The target is a DUF6894 domain-containing protein from Sphingomonas.

Target sequence: MPRFYFDLYNGLGLTKDEEGQAAPDEGAARDLAIESIRSLLGDEVQGGELDLRGRVEIKRDTGEVVMQVRFDEAVSVRLPEESRHH

Starting minibinder sequence: MRREELRRIAEWIAETLEEFAIRIFEERGGEEAFRAVERELKELVEEYLPDDPDEKERLYDIIERMKESPPGFRIAFIRVFFRYLKRFLLRLAQ

Structure prediction before any mutation:
């Protein structure tokens, strides 16, 4: 199975994944990134904060970025004030 | 004094221990450093939440989600862990 690397960009800057993980394809790698973003944001919400500024870069062992997943692509947010005023 | 002192201790623990854990991971990297940080986080849960099973479960769940996520997520999960621990300790100080 191909190996993918998941670098996180957020308010702390870049946290590199130097180990990587095997996944069958880019779709499976994307699903893992989405699941991991949702896990992180869910725990953040439990602590009373939600920060959607961030993204994951998914890379091959060559360093090639095959895709990016933004935090705001992994969740849907509904705000009550906007649906009442428009 | 005790409540105010507990609050100061909670803030110091969260800020100092969080930075220490992050620095260890940044300096060493790899699975050995991660296992050391994981052990330290679990010890903190037992030290500060011995009689609160629901809050212990929440902190242990954060650790498990961190372990299930790619290594690039580890620092972010560590910061979430310490934000939660800090908030809990501040509630005890009230």
């Amino acid at each position: 199975m191909p190996r993918f690397y998941f670098d996180l960009y957020n308010g702390l800057g870049l946290t590199k994944d130097e180990e990587g993980q095997a996944a069958p394809d880019e779709g499976a790698a994307r699903d893992l990134a989405i699941e991991s973003i949702r896990s992180l944001l869910g725990d953040e919400v439990q602590g009373g904060e939600l920060d959607l500024r961030g993204r994951v870069e998914i890379k091959r062992d060559t360093g090639e970025v095959v895709m990016q997943v933004r935090f705001d692509e992994a969740v849907s947010v509904r705000l009550p004030e906007e649906s009442r005023h428009h | 004094m005790r409540r105010e002192e507990l609050r100061r201790i909670a803030e110091w623990i969260a800020e100092t221990l969080e930075e220490f854990a992050i620095r260890i991971f940044e300096e060493r990297g790899g699975e050995e450093a991660f296992r050391a940080v994981e052990r330290e986080l679990k010890e903190l849960v037992e030290e500060y939440l011995p009689d609160d099973p629901d809050e212990k479960e929440r902190l242990y769940d954060i650790i498990e989600r961190m372990k299930e996520s790619p290594p690039g997520f580890r620092i972010a999960f560590i910061r979430v862990f310490f934000r939660y621990l800090k908030r809990f300790l501040l509630r005890l100080a009230q």

All structures and outcomes here are computed predictions, and none has been measured in a laboratory.

Round 1 introduces Arg65→Glu, Glu68→Asp and Phe77→His into the starting binder, which ranks far lower as a result. Arg65, on binder helix 3, forms a salt bridge with target Asp43; glutamate hydrogen-bonds to target Ser39 but sets one negative charge beside another. On helix 4, histidine keeps the contact of Phe77 with target Leu40 and loses that with Ser39. Position 68 is marginal either way. Charge repulsion and poorer packing may both contribute, and the starting design remains the parent sequence, the best so far.

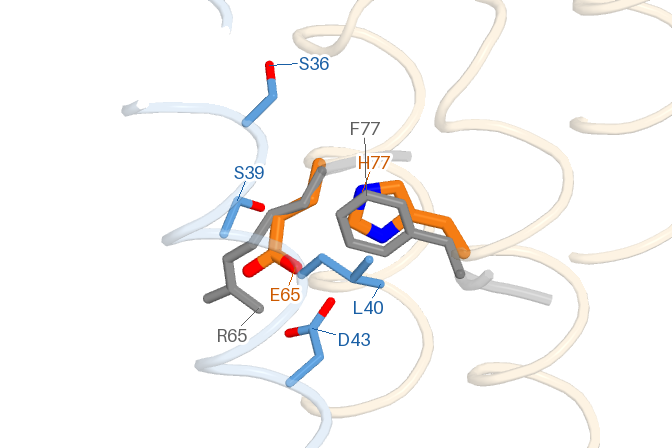
Phe77→His and Arg65→Glu near target Ser39, Leu40 and Asp43, with old side chains gray, new ones orange and target residues blue. Only one of the repeated predictions is pictured each time, with dashes for its possible hydrogen bonds; the description keeps to bonds found in a majority of the models.

Round 2 combines Gly30→Lys, Arg65→Lys, Glu68→Phe and Pro71→Tyr, and comes out behind in the prediction. Lys65 preserves the salt bridge to target Asp43 but no longer lies against Ser39. Tyr71 meets target Asp17 and Glu19 as proline does, Lys30 only grazes Glu19, and Phe68 finds no lasting partner. Binder Ile62 and Val80 also lose packing, so the cost may be spread across the interface.

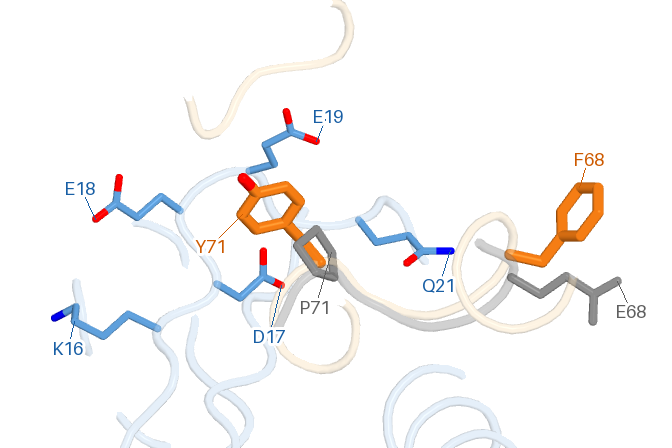
Pro71→Tyr and Glu68→Phe, shown with target Asp17, Glu19 and Gln21.

With Glu68→Tyr and Arg87→His in round 3, predicted binding is reduced. Arg87, late in helix 4, rests on target Gly47 and hydrogen-bonds to its backbone, whereas the shorter histidine scarcely reaches that residue. Tyr68 gives up a faint contact with target Leu32. Either substitution could be responsible, and neither is kept.

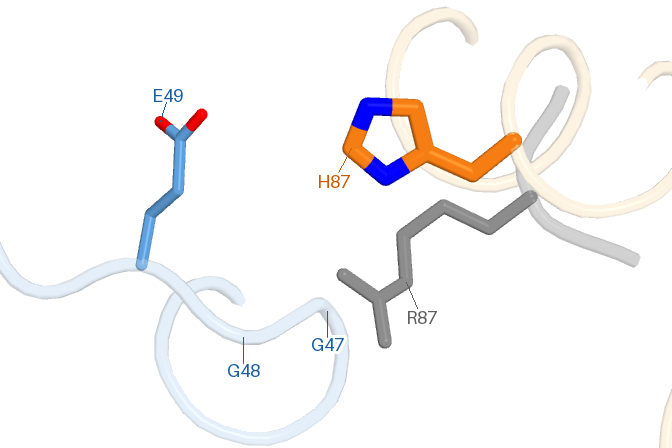
Arg87→His beside target Gly47, Gly48 and Glu49.

Round 4 pairs Arg65→His with Tyr84→Asn, and the design ranks higher. His65 still lies against target Ser39 and Asp43, with a hydrogen bond to Asp43 replacing the salt bridge. Asn84, on helix 4, sits as loosely near target Gln46 and Gly47 as the tyrosine does. Binder Ser69 gains a hydrogen bond to target Ser36, although binder Glu31 and Phe73 each lose a contact. Smaller side chains may let the binder settle differently against the target helix. Both substitutions enter the parent sequence.

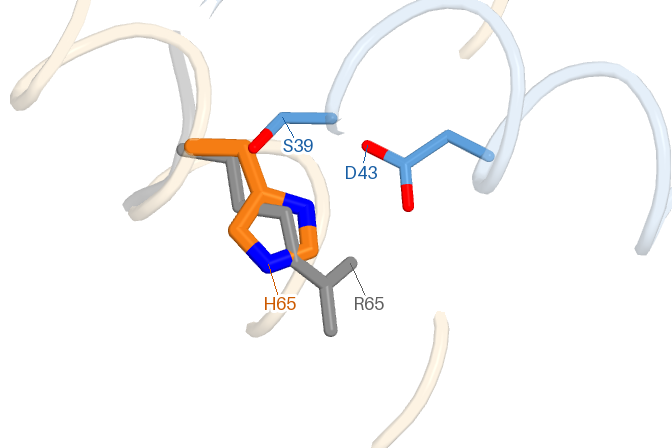
Arg65→His beside target Ser39 and Asp43.

In round 5, Val37→Leu, Gly72→Ser and Val80→Ala together improve predicted binding. Near the start of helix 4, Gly72 only brushes the target, while serine hydrogen-bonds to the backbone of target Phe6 and fits against Thr15 and Asp17. Ala80 retains target Asp43 but not Glu44, and binder Phe73 regains target Leu40. Leu37, on helix 2, is outside the interface. A small hydroxyl anchored to a target strand is a plausible source of the gain, though it is not tested alone. All three are carried forward.

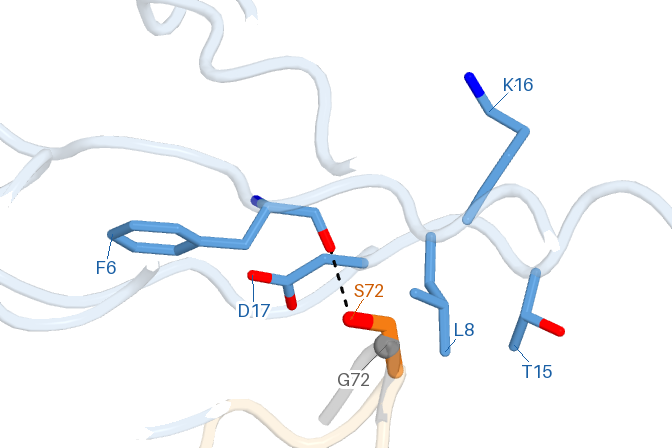
Gly72→Ser among target Phe6, Thr15 and Asp17.

Round 6 tests Glu55→Met and Ser69→Ala, leaving predicted binding essentially unchanged. Position 55, on helix 3, makes no stable contact in either form. In the loop before helix 4, alanine removes the hydrogen bond from Ser69 to target Ser36, which therefore appears dispensable. The parent sequence is retained.

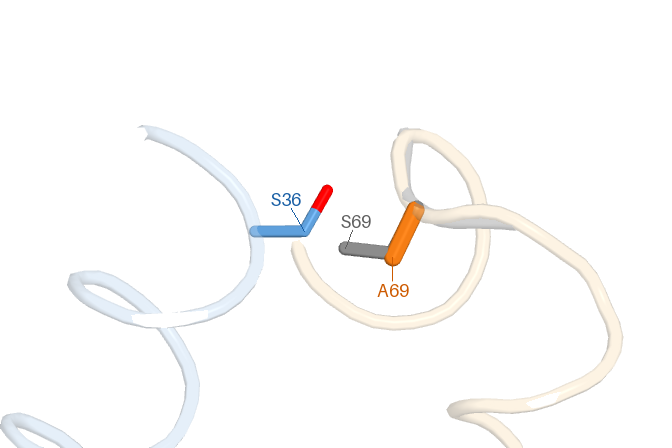
Ser69→Ala opposite target Ser36.

Round 7 brings Gly30→Tyr, Glu31→Arg, Ser72→Tyr and Phe77→Met, and falls far behind in the prediction. Tyr30 reaches target Thr15, Arg31 turns a like-charge approach to target Glu19 into a salt bridge, and Met77 preserves the contacts of phenylalanine. Tyr72, however, loses the bond to the target Phe6 backbone and the packing on Thr15, while binder His65, Ser69 and Pro70 each shed a contact. A ring at position 72 may be too bulky, prying the neighbouring residues away.

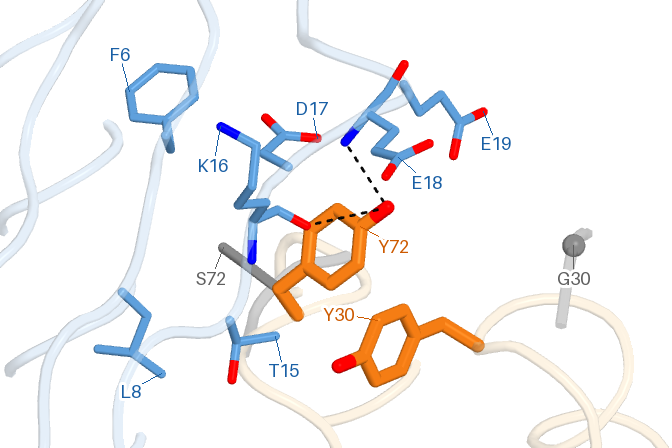
Ser72→Tyr and Gly30→Tyr near target Phe6, Thr15, Asp17 and Glu19.

The substitutions of round 8 are Ala10→Ile, Glu31→Lys, Pro53→Glu and Arg74→Tyr, and the variant comes out ahead in the prediction. Only position 31, on helix 2, engages the target. Glutamate there lies near the like charge of target Glu19, whereas lysine packs against it and forms a backbone hydrogen bond. Binder Ile75 also picks up target Leu12, as Pro71 loses Glu19. Relief of repulsion is a likely explanation, although the other three could act through the binder's fold. All four join the parent sequence.

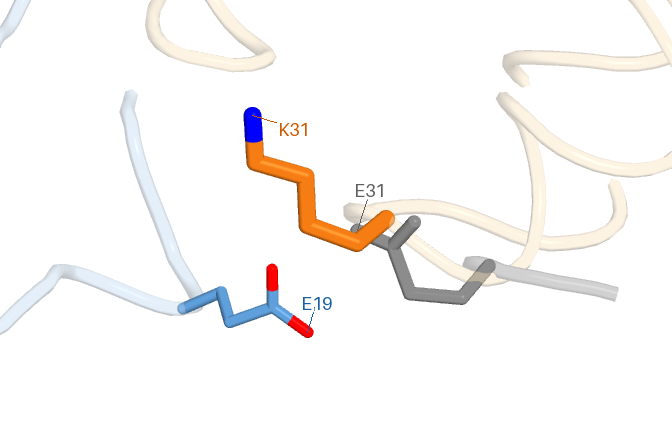
Glu31→Lys beside target Glu19.

After Glu26→Gln and Ala76→Ser in round 9, the design ranks about level with the parent sequence. Position 26, on helix 1, stays clear of the target. Ser76, on helix 4, keeps the contact of alanine with target Leu40 and adds a hydrogen bond to target Asn10, but binder Arg58 stops packing on target Gln46. The new bond may merely repay the cost of taking a hydroxyl out of water.

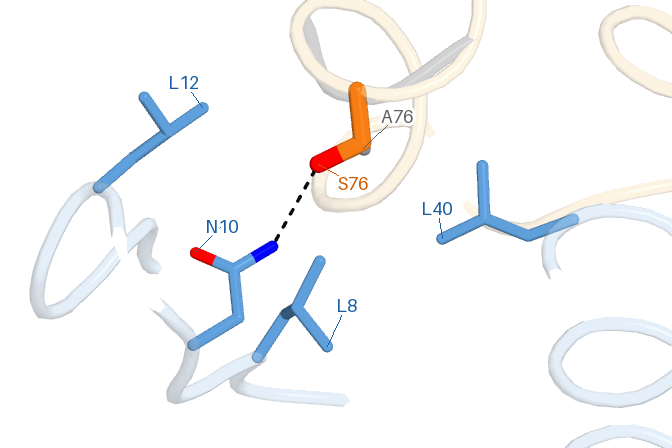
Ala76→Ser among target Leu8, Asn10, Leu12 and Leu40.

Round 10 applies His65→Val, Ile75→Met, Phe77→Glu and Arg87→Thr, and predicted binding is greatly reduced. No reliable complex emerges, so the new contacts cannot be read. In the parent sequence these positions meet target Asp43, Leu12, Leu40 and Gly47, respectively. Valine cannot reproduce the side-chain hydrogen bond of His65, and Glu77 would put a charge against a leucine, near acidic Asp43. Both are plausible liabilities.

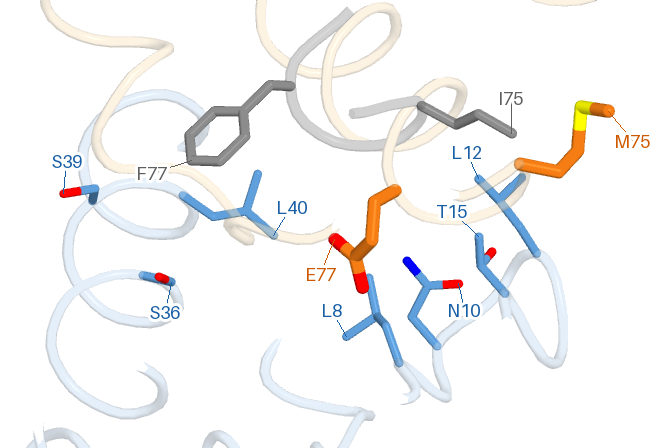
Phe77→Glu and Ile75→Met laid onto the pose of the parent sequence, near target Leu12, Ser39 and Leu40.

Glu26→Gln, Leu85→Val and Arg87→Asn make up round 11, with no appreciable change in predicted binding. Positions 26 and 85 remain off the interface. Arg87 in the parent sequence hydrogen-bonds to the backbone of target Gln46 and rests on Gly47; asparagine bonds to the Gly47 backbone instead. A neutral amide thus seems able to stand in for arginine. The parent sequence stays as it is.

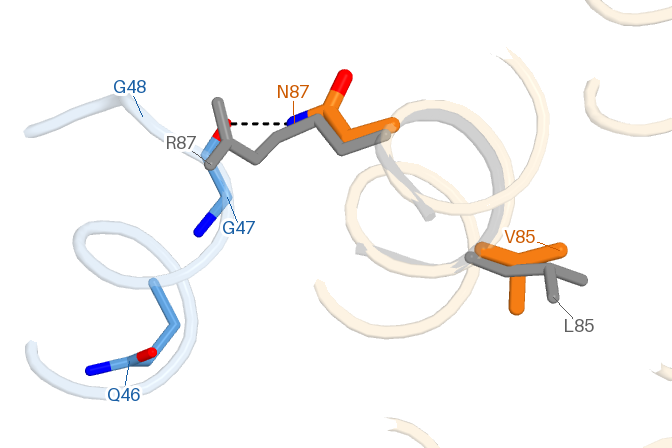
Arg87→Asn and Leu85→Val, shown with target Gln46, Gly47 and Gly48.

Round 12 introduces Ser69→Leu, Pro70→Tyr, Ser72→Lys and Phe77→Trp, and ranks far lower. Again the binder has no dependable placement. Each substitution enlarges a residue that already meets the target: Ser69 at target Ser36, Pro70 at Phe6 and Leu32, Ser72 at the Phe6 backbone, and Phe77 at Ser39 and Leu40. Overcrowding is a reasonable inference, though no single residue can be blamed.

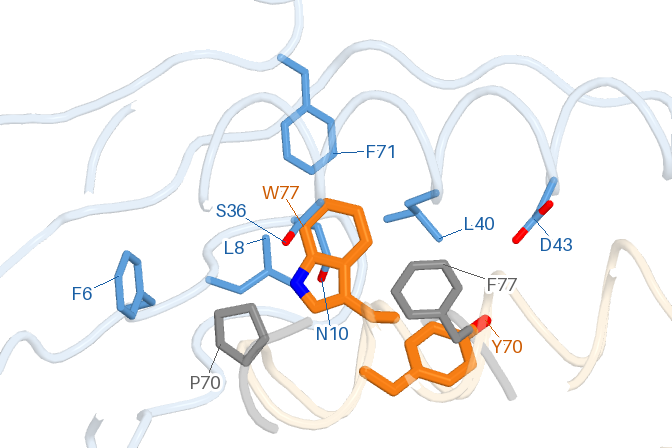
Phe77→Trp and Pro70→Tyr laid onto the pose of the parent sequence, with target Phe6, Ser36, Leu40 and Asp43.

In round 13, Lys31→Arg, Ala76→Leu and Arg79→Gly leave the ranking about where it is. Arg31 adds a salt bridge with target Glu19 and hydrogen bonds to Gln21 and the Gly20 backbone. Leu76 reaches beyond target Leu40 to Leu8 and Phe71. Against this, Gly79 abandons target Leu12, as does binder Ile75, and binder Phe73 loses target Leu40. Gains and losses may cancel, with glycine perhaps also loosening helix 4. None is adopted.

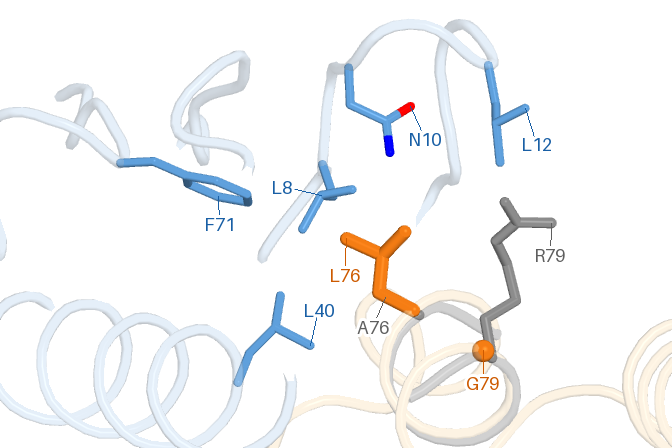
Ala76→Leu and Arg79→Gly near target Leu8, Leu12, Leu40 and Phe71.

Round 14 combines Pro71→Ala, Ala80→Gly and Arg87→Gln, and comes out behind in the prediction. Gln87 still packs on target Gly47 and bonds to its backbone, while Ala71 forfeits only light contacts with target Asp17 and Glu19. The clearest loss is at position 80, where alanine in the parent sequence nestles against target Asp43 and Glu44 and glycine makes no lasting contact. That methyl group may matter for both packing and helix stability.

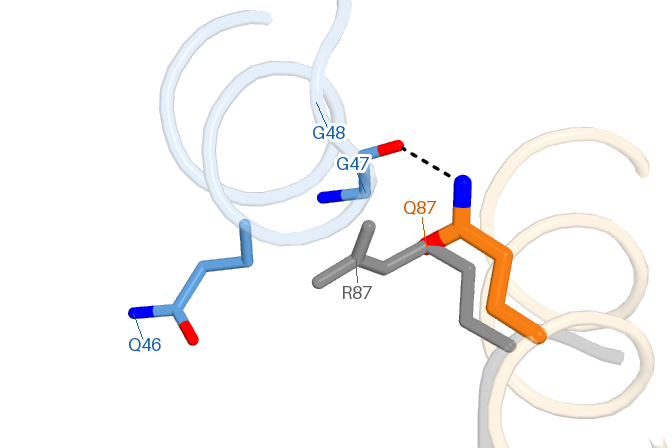
Arg87→Gln beside target Gln46, Gly47 and Gly48.

Round 15 tests Ser69→Tyr with Arg79→Tyr, and predicted binding is reduced. Tyr69 trades the hydrogen bond to target Ser36 for packing along Glu35, Ser36 and Ser39, and Tyr79 keeps the contact of arginine with target Leu12. Binder His65 switches from packing on target Ser39 to hydrogen bonding with it. The contacts do not explain the drop, especially as the Ser36 bond is lost harmlessly in round 6.

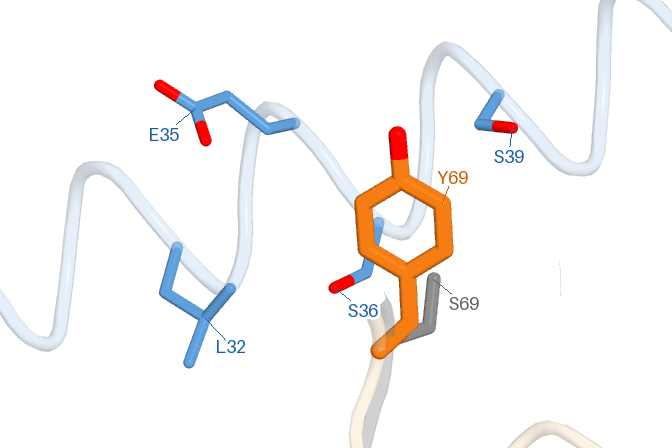
Ser69→Tyr against target Leu32, Glu35, Ser36 and Ser39.

With Arg58→Ser and Phe77→Met in round 16, predicted binding is effectively unchanged. Ser58, on helix 3, gives up the hydrogen bond and packing of arginine with target Gln46, apparently at little cost. Met77 covers target Ser39 and Leu40 as phenylalanine does, so a flexible nonpolar side chain seems adequate. This also suggests that methionine is not the main problem in round 7. The parent sequence is kept.

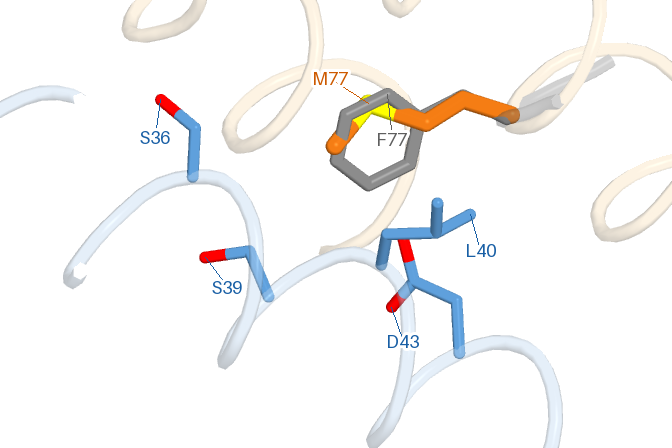
Phe77→Met near target Ser36, Ser39, Leu40 and Asp43.

Round 17 introduces Pro70→Asp, Phe77→Leu and Arg79→Leu, and the variant ranks far lower. Asp70 retains target Phe6 and hydrogen-bonds to Gln21, but it loses Leu32 and brings a negative charge close to target Asp17. Leu77 holds target Leu40 without Ser39, and Leu79 stays on target Leu12. A carboxylate in the nonpolar site of Pro70 is a likely cost, possibly compounded by thinner packing at position 77.

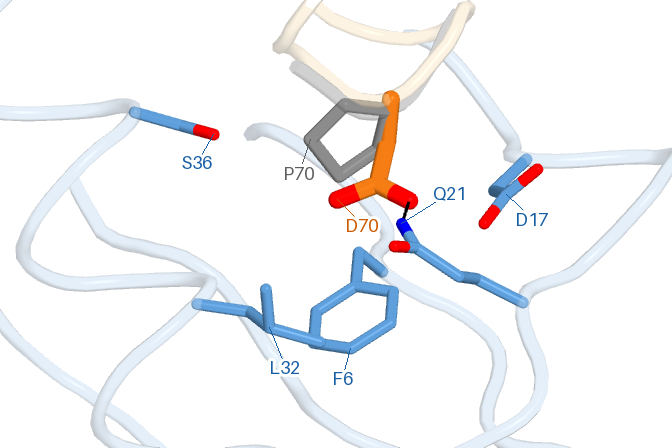
Pro70→Asp among target Phe6, Asp17, Gln21 and Leu32.

The best design overall is that of round 8. It carries Ala10→Ile, Glu31→Lys, Val37→Leu, Pro53→Glu, Arg65→His, Gly72→Ser, Arg74→Tyr, Val80→Ala and Tyr84→Asn, ranks far above the starting binder, and has a confidently predicted interface.

Final sequence: MRREELRRIIEWIAETLEEFAIRIFEERGGKEAFRALERELKELVEEYLPDDEDEKERLYDIIEHMKESPPSFYIAFIRAFFRNLKRFLLRLAQ

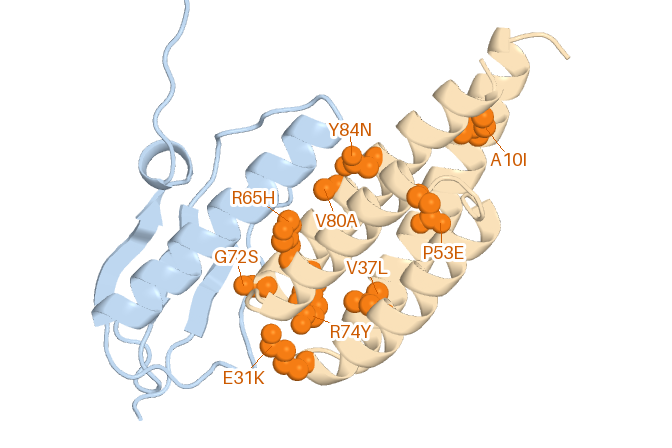
The final complex, with the target pale blue, the binder pale orange and side chains that differ from the start as orange spheres.

Against this target, the predictions favor a nonpolar core on binder helix 4 and the loop before it. Phe73, never substituted, lies against target Leu8, Ser36, Ile37, Leu40 and Val56. It is flanked by Pro70 on target Phe6 and Leu32, and by phenylalanine or methionine at position 77 on target Ser39 and Leu40. Small side chains suit the close approaches: serine at 72 for the target Phe6 backbone, and alanine at 80 against target Asp43 and Glu44.

Around this core, the predictions favor polar or basic partners for the target's acidic residues: lysine or arginine at binder position 31 for Glu19, His65 for Asp43, and Arg83 for Glu49. Binder Asn84, with arginine or asparagine at 87, supplies hydrogen bonds to the target backbone at Asp43 and at Gln46 or Gly47. Binder positions 58 and 76 appear more tolerant.

The features to avoid, each inferred from combined substitutions, are acidic residues at binder positions 31, 65, 70 or 77, bulky ones at 69, 70 or 72, aromatic ones at 68, and glycine at 80. Added contacts alone do not ensure better predicted binding.